# Design review of a minibinder against prefoldin subunit 1

The starting design was a helical minibinder of 94 residues, modelled against helices from the two ends of its target, prefoldin subunit 1 from Agaricomycotina. All structures and outcomes here were computed, and none was measured in an assay.

Target sequence: MSTLSDDTLRKILLQIQTQAITSQKQLAVVKAQITSKEKERRILALQVKELGNVPGDGGMYKGVGKMFIEQPRQEINKENVEQEKQLAEDVQNLSKKAKYLEKQFDEANNQLKDIFHAQKRQEQS

Starting design: SSIFLEDLKTLVDMQAIMEGEDPEFAEEAAEILQNDPTEEIEKALAKLEDEGEKIFEKLDKGELSDDEAWEKIQEAVKKHYPEIKEKIKKALSQ

The two are predicted to dock like this:
């Protein structure tokens, strides 16, 4: 006694399951990416702290192709600030994606809750 | 298998995710539950189904609200999940 066919309901349950598993798999990837970016930020912070400990009148060198060019300390610091800004932006964007994926899982759970209640009401009719 | 049992199998799949299981395990578990559960898995699911039916009996009597029944169903799935997981792991290790 059901207004939905058993085949239709099984397809809906499969769609719910697929959404939940897919969002979890993607969330795991996104969380790993966030962890990697936060590790890069910690490494960069240590490098910036270490550069602050170097006596001030020495040049620093950066590789450009197969050459090394002395770079003023100010330009290396500017590059570090820009890299930190990019990493922070990357983490923010990944965190928004993680929140979206968590919402996709919550939607799957809510759909299953609705099916449980709808199915029970039909059996009582 | 009954439609109520299929609902409960889907909830077990969701519980694996909430327990933080490896996504690879969660996918394999879902496949075995849906397609080829062993007799031991079916027995563990039957215990969950029996508890689920008792919860719905209370809902029918007006002893539980819809939200209370849903919460108790989720608690029952969480309670039975360790046994179901163990039987799934045994099946996968063949």
């Amino acid at each position: 006694m059901s207004t939905l066919s058993d085949d239709t309901l099984r397809k809906i349950l499969l769609q719910i399951q697929t959404q939940a598993i897919t969002s979890q798999k993607q969330l795991a990837v996104v969380k790993a990416q966030i962890t990697s970016k936060e590790k890069e930020r910690r490494i960069l912070a240590l490098q910036v702290k270490e550069l602050g400990n170097v006596p001030g009148d020495g040049g620093m060198y950066k590789g450009v192709g197969k050459m090394f060019i002395e770079q003023p300390r100010q330009e290396i610091n500017k590059e570090n600030v820009e890299q930190e800004k990019q990493l922070a932006e990357d983490v923010q964007n990944l965190s928004k994606k993680a929140k979206y994926l968590e919402k996709q899982f919550d939607e799957a759970n809510n759909q299953l809750k609705d099916i449980f209640h709808a199915q029970k009401r039909q059996e009582q009719s | 298998s009954s439609i109520f049992l299929e609902d409960l199998k889907t909830l077990v799949d969701m519980q694996a995710i909430m327990e933080g299981e490896d996504p690879e395990f969660a996918e394999e578990a879902a496949e075995i539950l849906q397609n080829d559960p062993t007799e031991e898995i079916e027995k563990a699911l039957a215990k969950l189904e029996d508890e689920g039916e008792k919860i719905f009996e209370k809902l029918d009597k007006g002893e539980l609200s819809d939200d209370e029944a849903w919460e108790k169903i989720q608690e029952a799935v969480k309670k039975h999940y360790p046994e179901i997981k163990e039987k799934i792991k045994k099946a996968l290790s063949q």

Binder helix 1 lay along both target segments, with I3 near target L9 at one end and M14, I17 and M18 around target F105 at the other. Helix 2 reached target K25 through P23 and E27. From helices 3 and 4, F56, W70 and I73 gathered around target F116, while binder D66 and D67 formed salt bridges with target R121 and K113, respectively.

Each variant was made from, and compared with, the best design so far, called the baseline.

## 1. I3K

Binder I3, early in helix 1, rested against target D6, L9, R10 and Q119. I3K was evaluated for its predicted effect on binding, and the call was strongly unfavorable. The variant could not be placed reliably on the target. Lysine probably suited target L9 poorly and may have been repelled by R10 beside it.

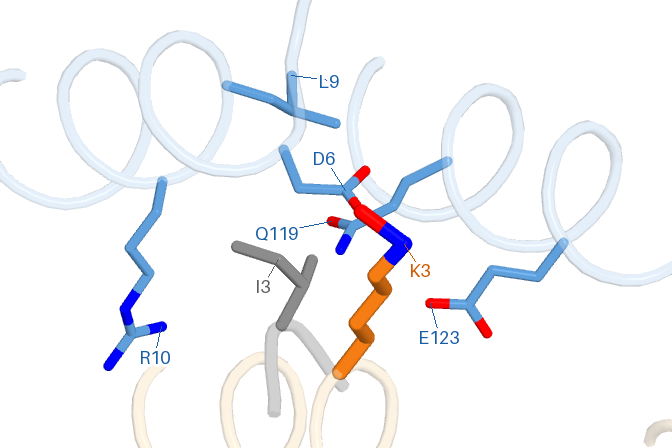
I3K beside target D6, L9, R10 and Q119, with the old side chain gray, the new one orange and target residues blue. Here and below, any dashes link polar atoms that lie close in one sampled model; the text counts only contacts that most of the models share.

## 2. P23A/D60E

Binder P23 in helix 2 touched target K25, and D60 in helix 3 hydrogen-bonded to target Q124. In predicted binding, P23A/D60E was essentially unchanged, so the baseline stayed. Alanine kept the contact with target K25, while glutamate only grazed target E123 and Q124. Neither the proline ring nor that hydrogen bond appeared essential.

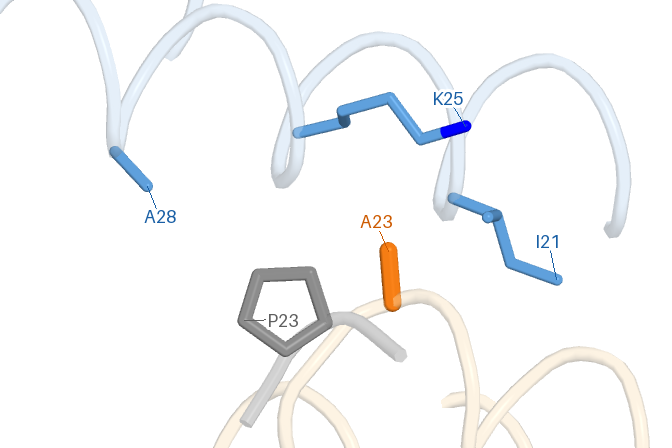
P23A with target I21, K25 and A28.

## 3. I3L/M14F

In helix 1, I3 met target D6, L9, R10 and Q119, while M14 sat among target A20, F105, A108 and N109. I3L/M14F was predicted to be a weaker binder than the baseline. No dependable arrangement of the complex emerged. Both substitutions were hydrophobic, which suggested a problem of shape, though neither could be blamed individually.

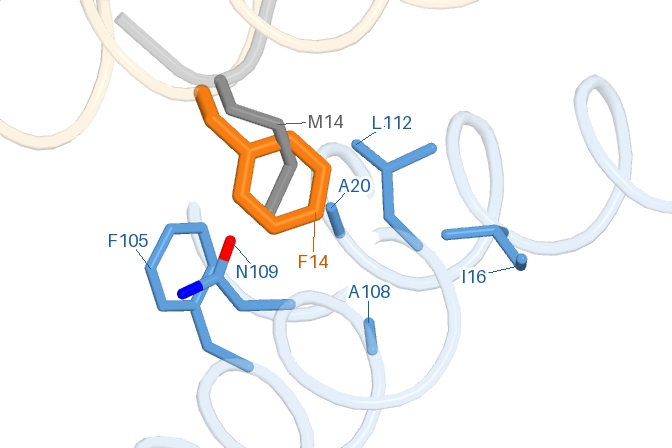
M14F among target A20, F105, A108, N109 and L112.

## 4. D13K/E27S

Binder D13 in helix 1 hydrogen-bonded to target Q17, and E27 in helix 2 formed a salt bridge with target K25. The computed effect of D13K/E27S on binding was unfavorable, and its position on the target was uncertain. Removing two acids and adding a lysine may have been costly near the positive target K25.

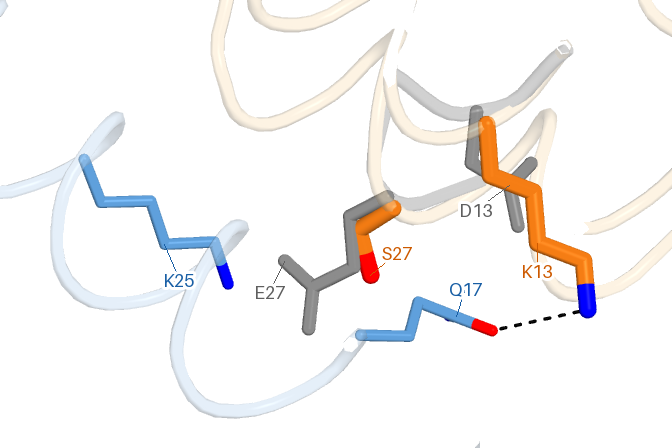
D13K and E27S with target Q17 and K25.

## 5. M18A

Binder M18, late in helix 1, leaned on target F105. Modelled binding was about the same with M18A, which was not carried forward. Alanine made no consistent target contact, and binder F4 lost its contact with target F116. The methionine seemed dispensable, perhaps because binder M14 and I17 also covered target F105.

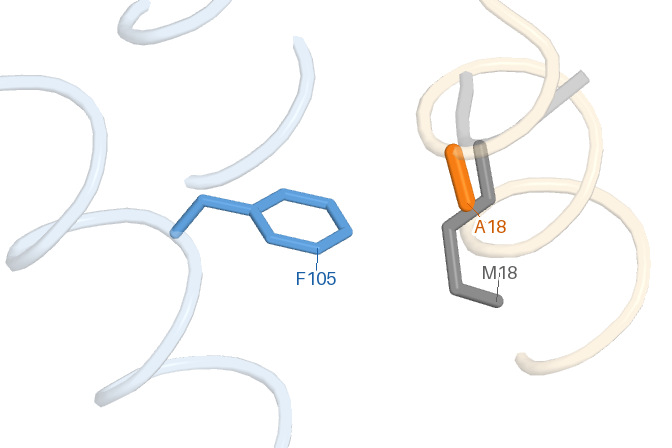
M18A next to target F105.

## 6. T10D/L11V

Binder T10 and L11, midway along helix 1, both touched target L112, and L11 also reached target F116. T10D/L11V was predicted to bind far more weakly than the baseline and had no well-defined placement. A charge near the target leucine, the shorter reach of valine, or both could have disrupted this hydrophobic region.

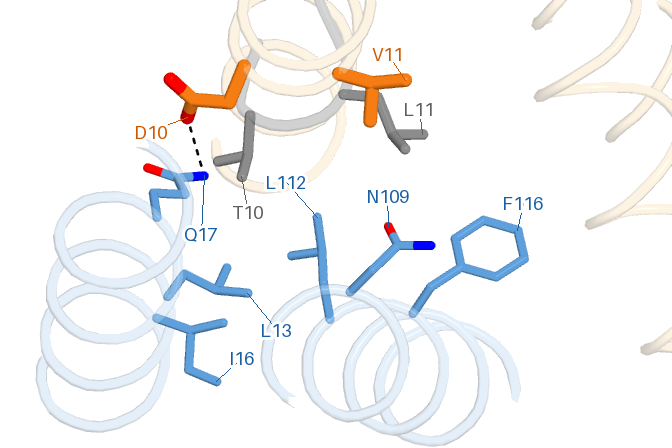
T10D and L11V with target L13, Q17, L112 and F116.

## 7. M14V/W70Q

Binder M14 contacted target A20, F105, A108 and N109, while W70 in helix 4 lay across target L112, K113 and F116. The prediction for M14V/W70Q was strongly unfavorable, with no trustworthy bound structure. Shrinking two large side chains probably removed packing in separate parts of the interface, but their shares of the loss were unknown.

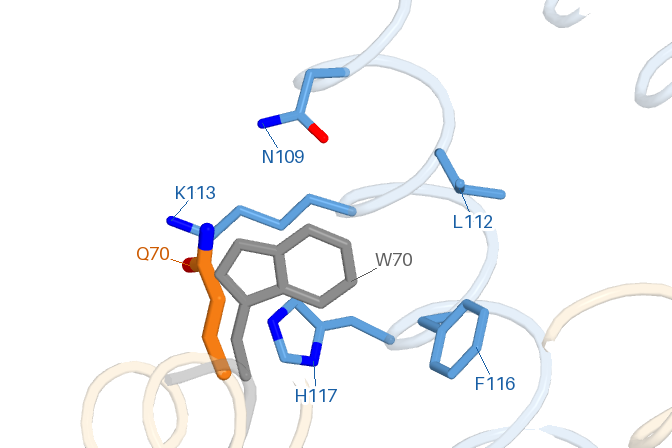
W70Q, laid onto the baseline's pose, with target L112, K113, F116 and H117.

## 8. W70K

This variant changed only binder W70, the helix 4 residue covering target L112, K113 and F116. Predicted binding was severely impaired by W70K, and the model did not settle on a pose. Losing the broad ring while bringing a positive charge toward target K113 was a plausible cause.

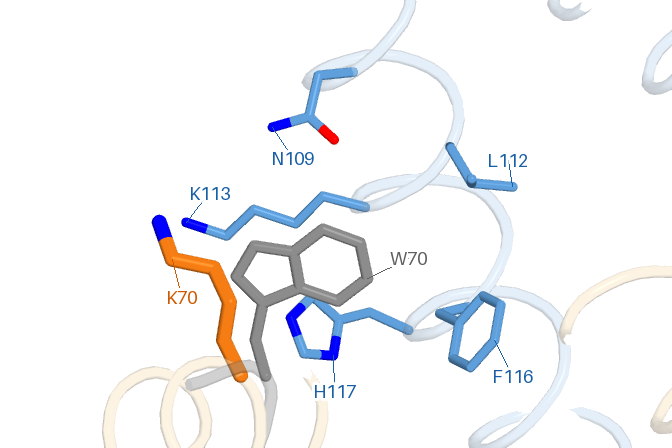
W70K, superimposed on the baseline's pose, near target L112, K113, F116 and H117.

## 9. L8Y/F56Y

Binder L8 in helix 1 only brushed target F116, whereas F56 in helix 3 pressed against target F116 and K120. L8Y/F56Y was a weaker predicted binder than the baseline. Its contacts could not be assigned with confidence. Either tyrosine might have crowded target F116 or buried a hydroxyl without a partner.

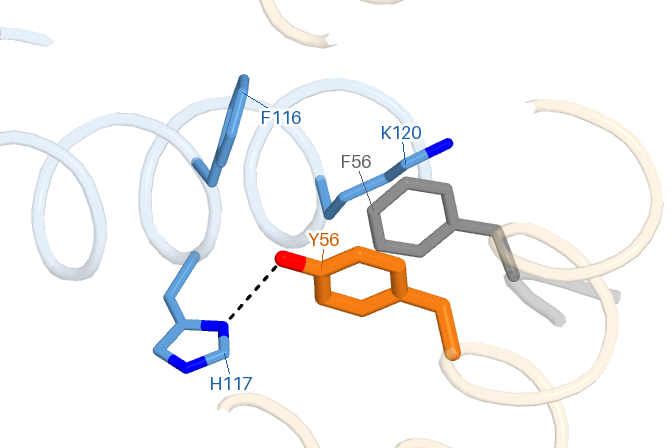
F56Y beside target F116, H117 and K120.

## 10. T10Y

Binder T10 in helix 1 sat against target L112. The modelled effect of T10Y on binding was unfavorable, and the complex had no reliable geometry. The aromatic ring may have been too large for the space that threonine occupied.

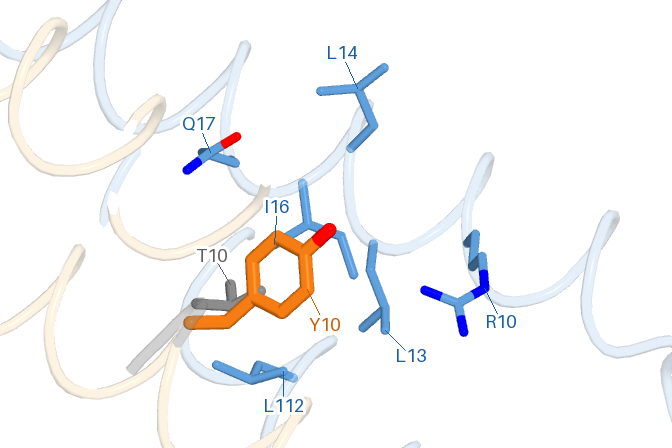
T10Y among target L13, I16, Q17 and L112.

## 11. D13I

Binder D13 in helix 1 made a hydrogen bond with target Q17. Predicted binding was greatly improved by D13I, and this variant became the baseline. Isoleucine packed against target Q17 and also reached target I21. A nonpolar side chain probably gained more by covering this surface than aspartate, which is costly to remove from water, had gained from its hydrogen bond.

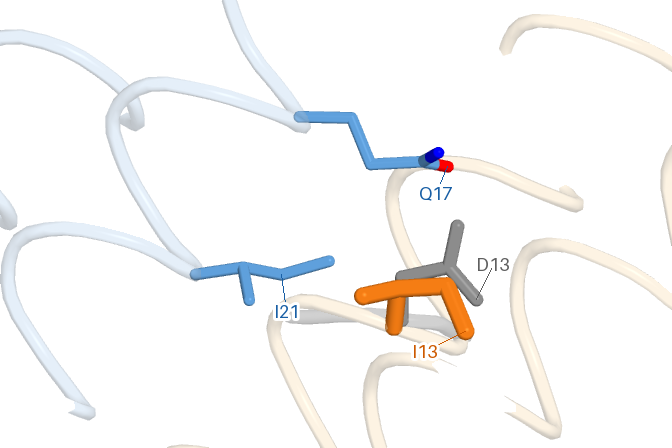
D13I with target Q17 and I21.

## 12. E27M

In the D13I baseline, binder E27 in helix 2 touched target I21 and K25 and formed a salt bridge with the latter. E27M was predicted to bind much like the baseline and was not kept. Methionine only skimmed target I21, and binder A30 lost contact with target Q17. Meanwhile, binder D7 gained a hydrogen bond to target Q119, and binder T10 gained one to target Q17 along with packing against target L13. These shifts may have offset the lost salt bridge.

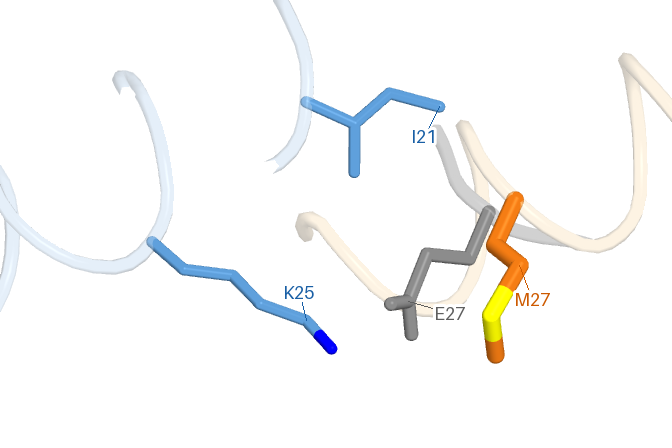
E27M near target I21 and K25.

## 13. D7F/D60E

Binder D7 in helix 1 made only glancing contact with target L13, I115, F116 and Q119, while D60 in helix 3 now formed a salt bridge with target K120. The predicted effect of D7F/D60E was favorable, and both substitutions joined D13I in the baseline.

Binder F7 nestled among target L13, L112, I115 and F116, whereas E60 lay near the like charge of target E123. Binder F56 gained contact with target Q119, binder L59 met target F116, and binder D66 paired with target K120. Filling a hydrophobic patch at position 7 seemed the likelier source of the gain, although D7F was never tested alone.

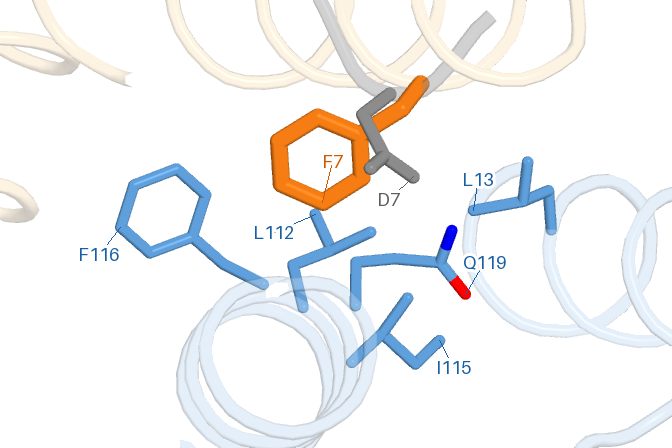
D7F among target L13, L112, I115, F116 and Q119.

## 14. E6M

Binder E6 in helix 1 was at the fringe of target R10 and L13. Computed binding was effectively unchanged by E6M, and the baseline stood. Methionine packed against target R10, L13 and L14, so the contacts did not explain the lack of a gain.

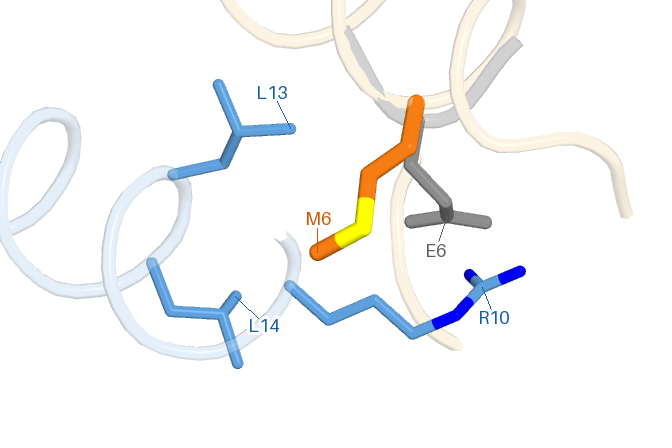
E6M alongside target R10, L13 and L14.

## 15. F56L/W70E

Binder F56 in helix 3 contacted target F116, Q119, K120 and E123, and W70 in helix 4 covered target L112, K113 and F116. F56L/W70E was about level with the baseline in predicted binding and was not adopted.

Both new residues still touched target F116, and E70 also lay against target K113 and hydrogen-bonded to target H117. Binder D66 added packing against target K120, while binder F7, L11 and E21 lost their respective contacts with target I115, L112 and Q24. Glutamate may have suited the neighborhood of target K113 better than lysine had, or the revised helix 1 may have made tryptophan less necessary.

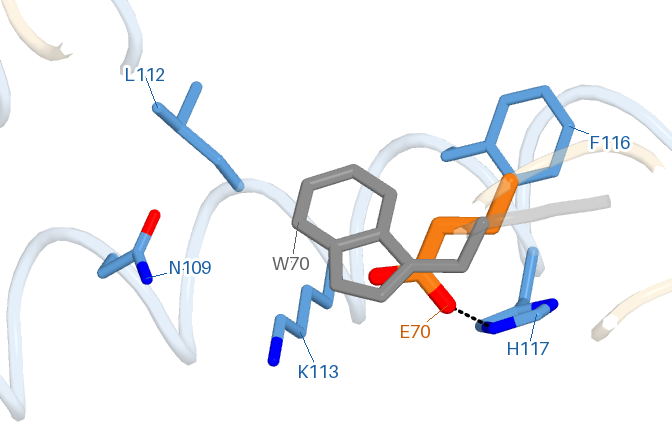
W70E with target L112, K113, F116 and H117.

## 16. F56R/Q74S

Binder F56 lay against target F116, Q119, K120 and E123, while Q74 in helix 4 scarcely reached target N109. The computed call on F56R/Q74S was neutral, leaving the baseline in place. Arginine kept contact with target F116 and formed a salt bridge with target E123, and serine had no lasting target contact. The charge pair may have compensated for reduced packing.

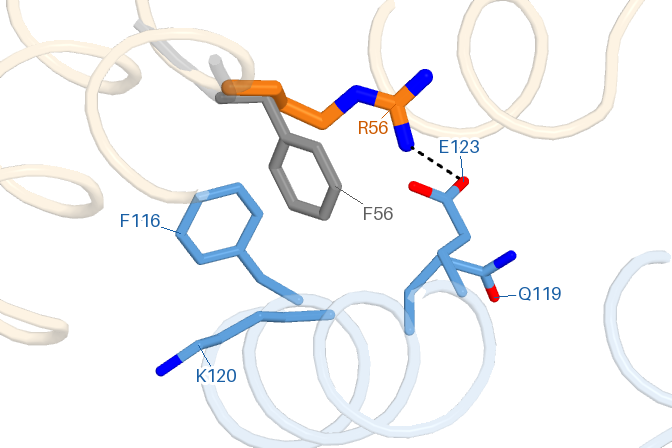
F56R near target F116, Q119, K120 and E123.

## 17. T10Y

Binder T10, now flanked on helix 1 by F7 and I13, still touched target L112. Predicted binding was impaired by T10Y on this baseline too. Tyrosine met target L13 and Q17 instead, binder S1 lost its backbone hydrogen bond to target R10, and binder A30 lost contact with target Q17. The ring probably nudged the binder out of its close fit.

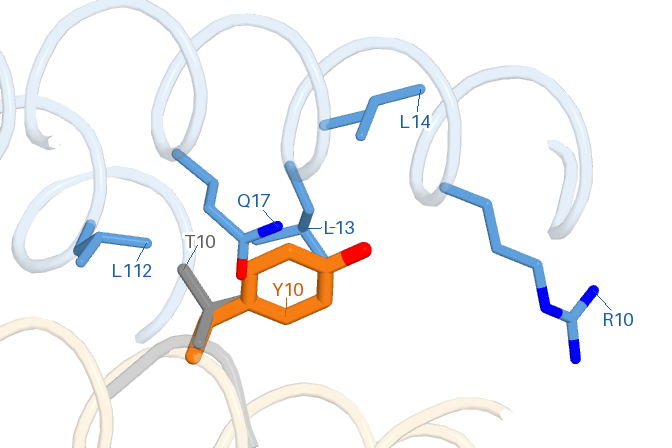
T10Y with target R10, L13, Q17 and L112.

## 18. F7L/D22P

Binder F7 in helix 1 contacted target L13, L112, I115 and F116, and D22 in the following loop lightly touched target Q24. F7L/D22P was predicted to bind about as well as the baseline and was not retained. Leucine held on to target L112 and F116, and proline remained marginal. Binder F4 gained contact with target F116, as did binder A26 with target I21. A smaller hydrophobic residue seemed sufficient at position 7, perhaps helped by these adjustments.

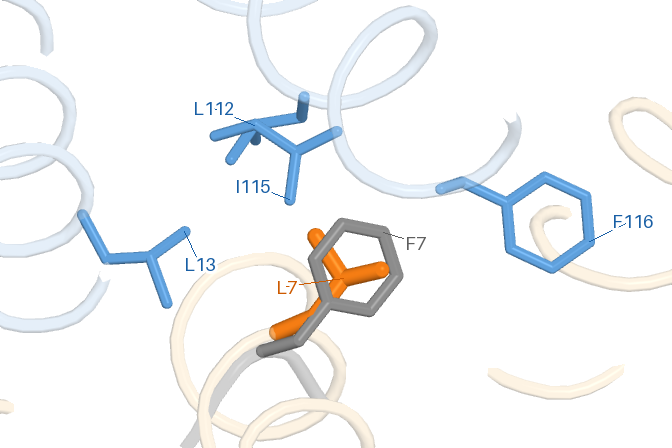
F7L among target L13, L112, I115 and F116.

## The best design and what the predictions favor

The best design overall was D7F/D13I/D60E. It ranked far above the start in predicted binding, and its interface was modelled with confidence.

Final sequence: SSIFLEFLKTLVIMQAIMEGEDPEFAEEAAEILQNDPTEEIEKALAKLEDEGEKIFEKLEKGELSDDEAWEKIQEAVKKHYPEIKEKIKKALSQ

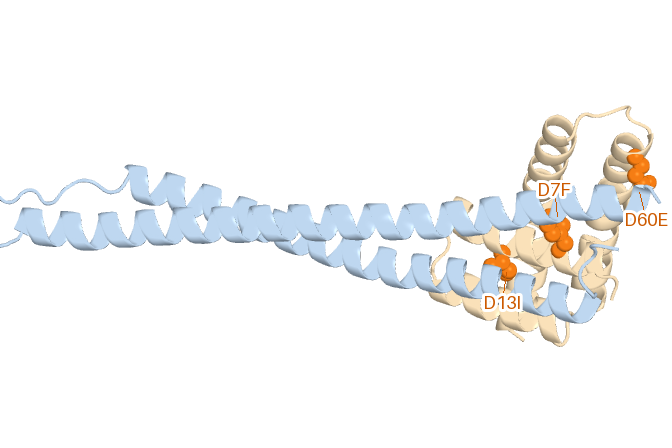
The whole final complex, with the target pale blue, the binder pale orange and the side chains changed by D7F/D13I/D60E as orange spheres.

The predictions favored a largely hydrophobic face on binder helix 1, spanning both target segments. The clearest preference was for isoleucine at position 13, against target Q17 and I21. Position 7 appeared to suit phenylalanine or leucine against target L112 and F116. Binder I3, T10, L11 and M14 were best left alone, although the evidence for L11 and M14 came only from paired substitutions. Binder I17 also sat in this face but was never varied.

On helices 3 and 4, binder F56, L59, A69, W70 and I73 enclosed target F116. Within paired substitutions on the final baseline, leucine or arginine at position 56 and glutamate at 70 were tolerated, and each kept that contact. Variants at the peripheral binder positions 6, 18, 22, 23 and 74, like E27M, made little predicted difference.

The predictions argued against lysine at binder positions 3 and 70, both near positive target residues, and against tyrosine at 10. Paired substitutions also cast doubt on aspartate at 10, lysine at 13, phenylalanine or valine at 14, and tyrosine at 8 or 56. Overall, they favored nonpolar side chains at binder positions 3, 7, 11, 13 and 14, a small uncharged one at 10, and continued cover over target F116.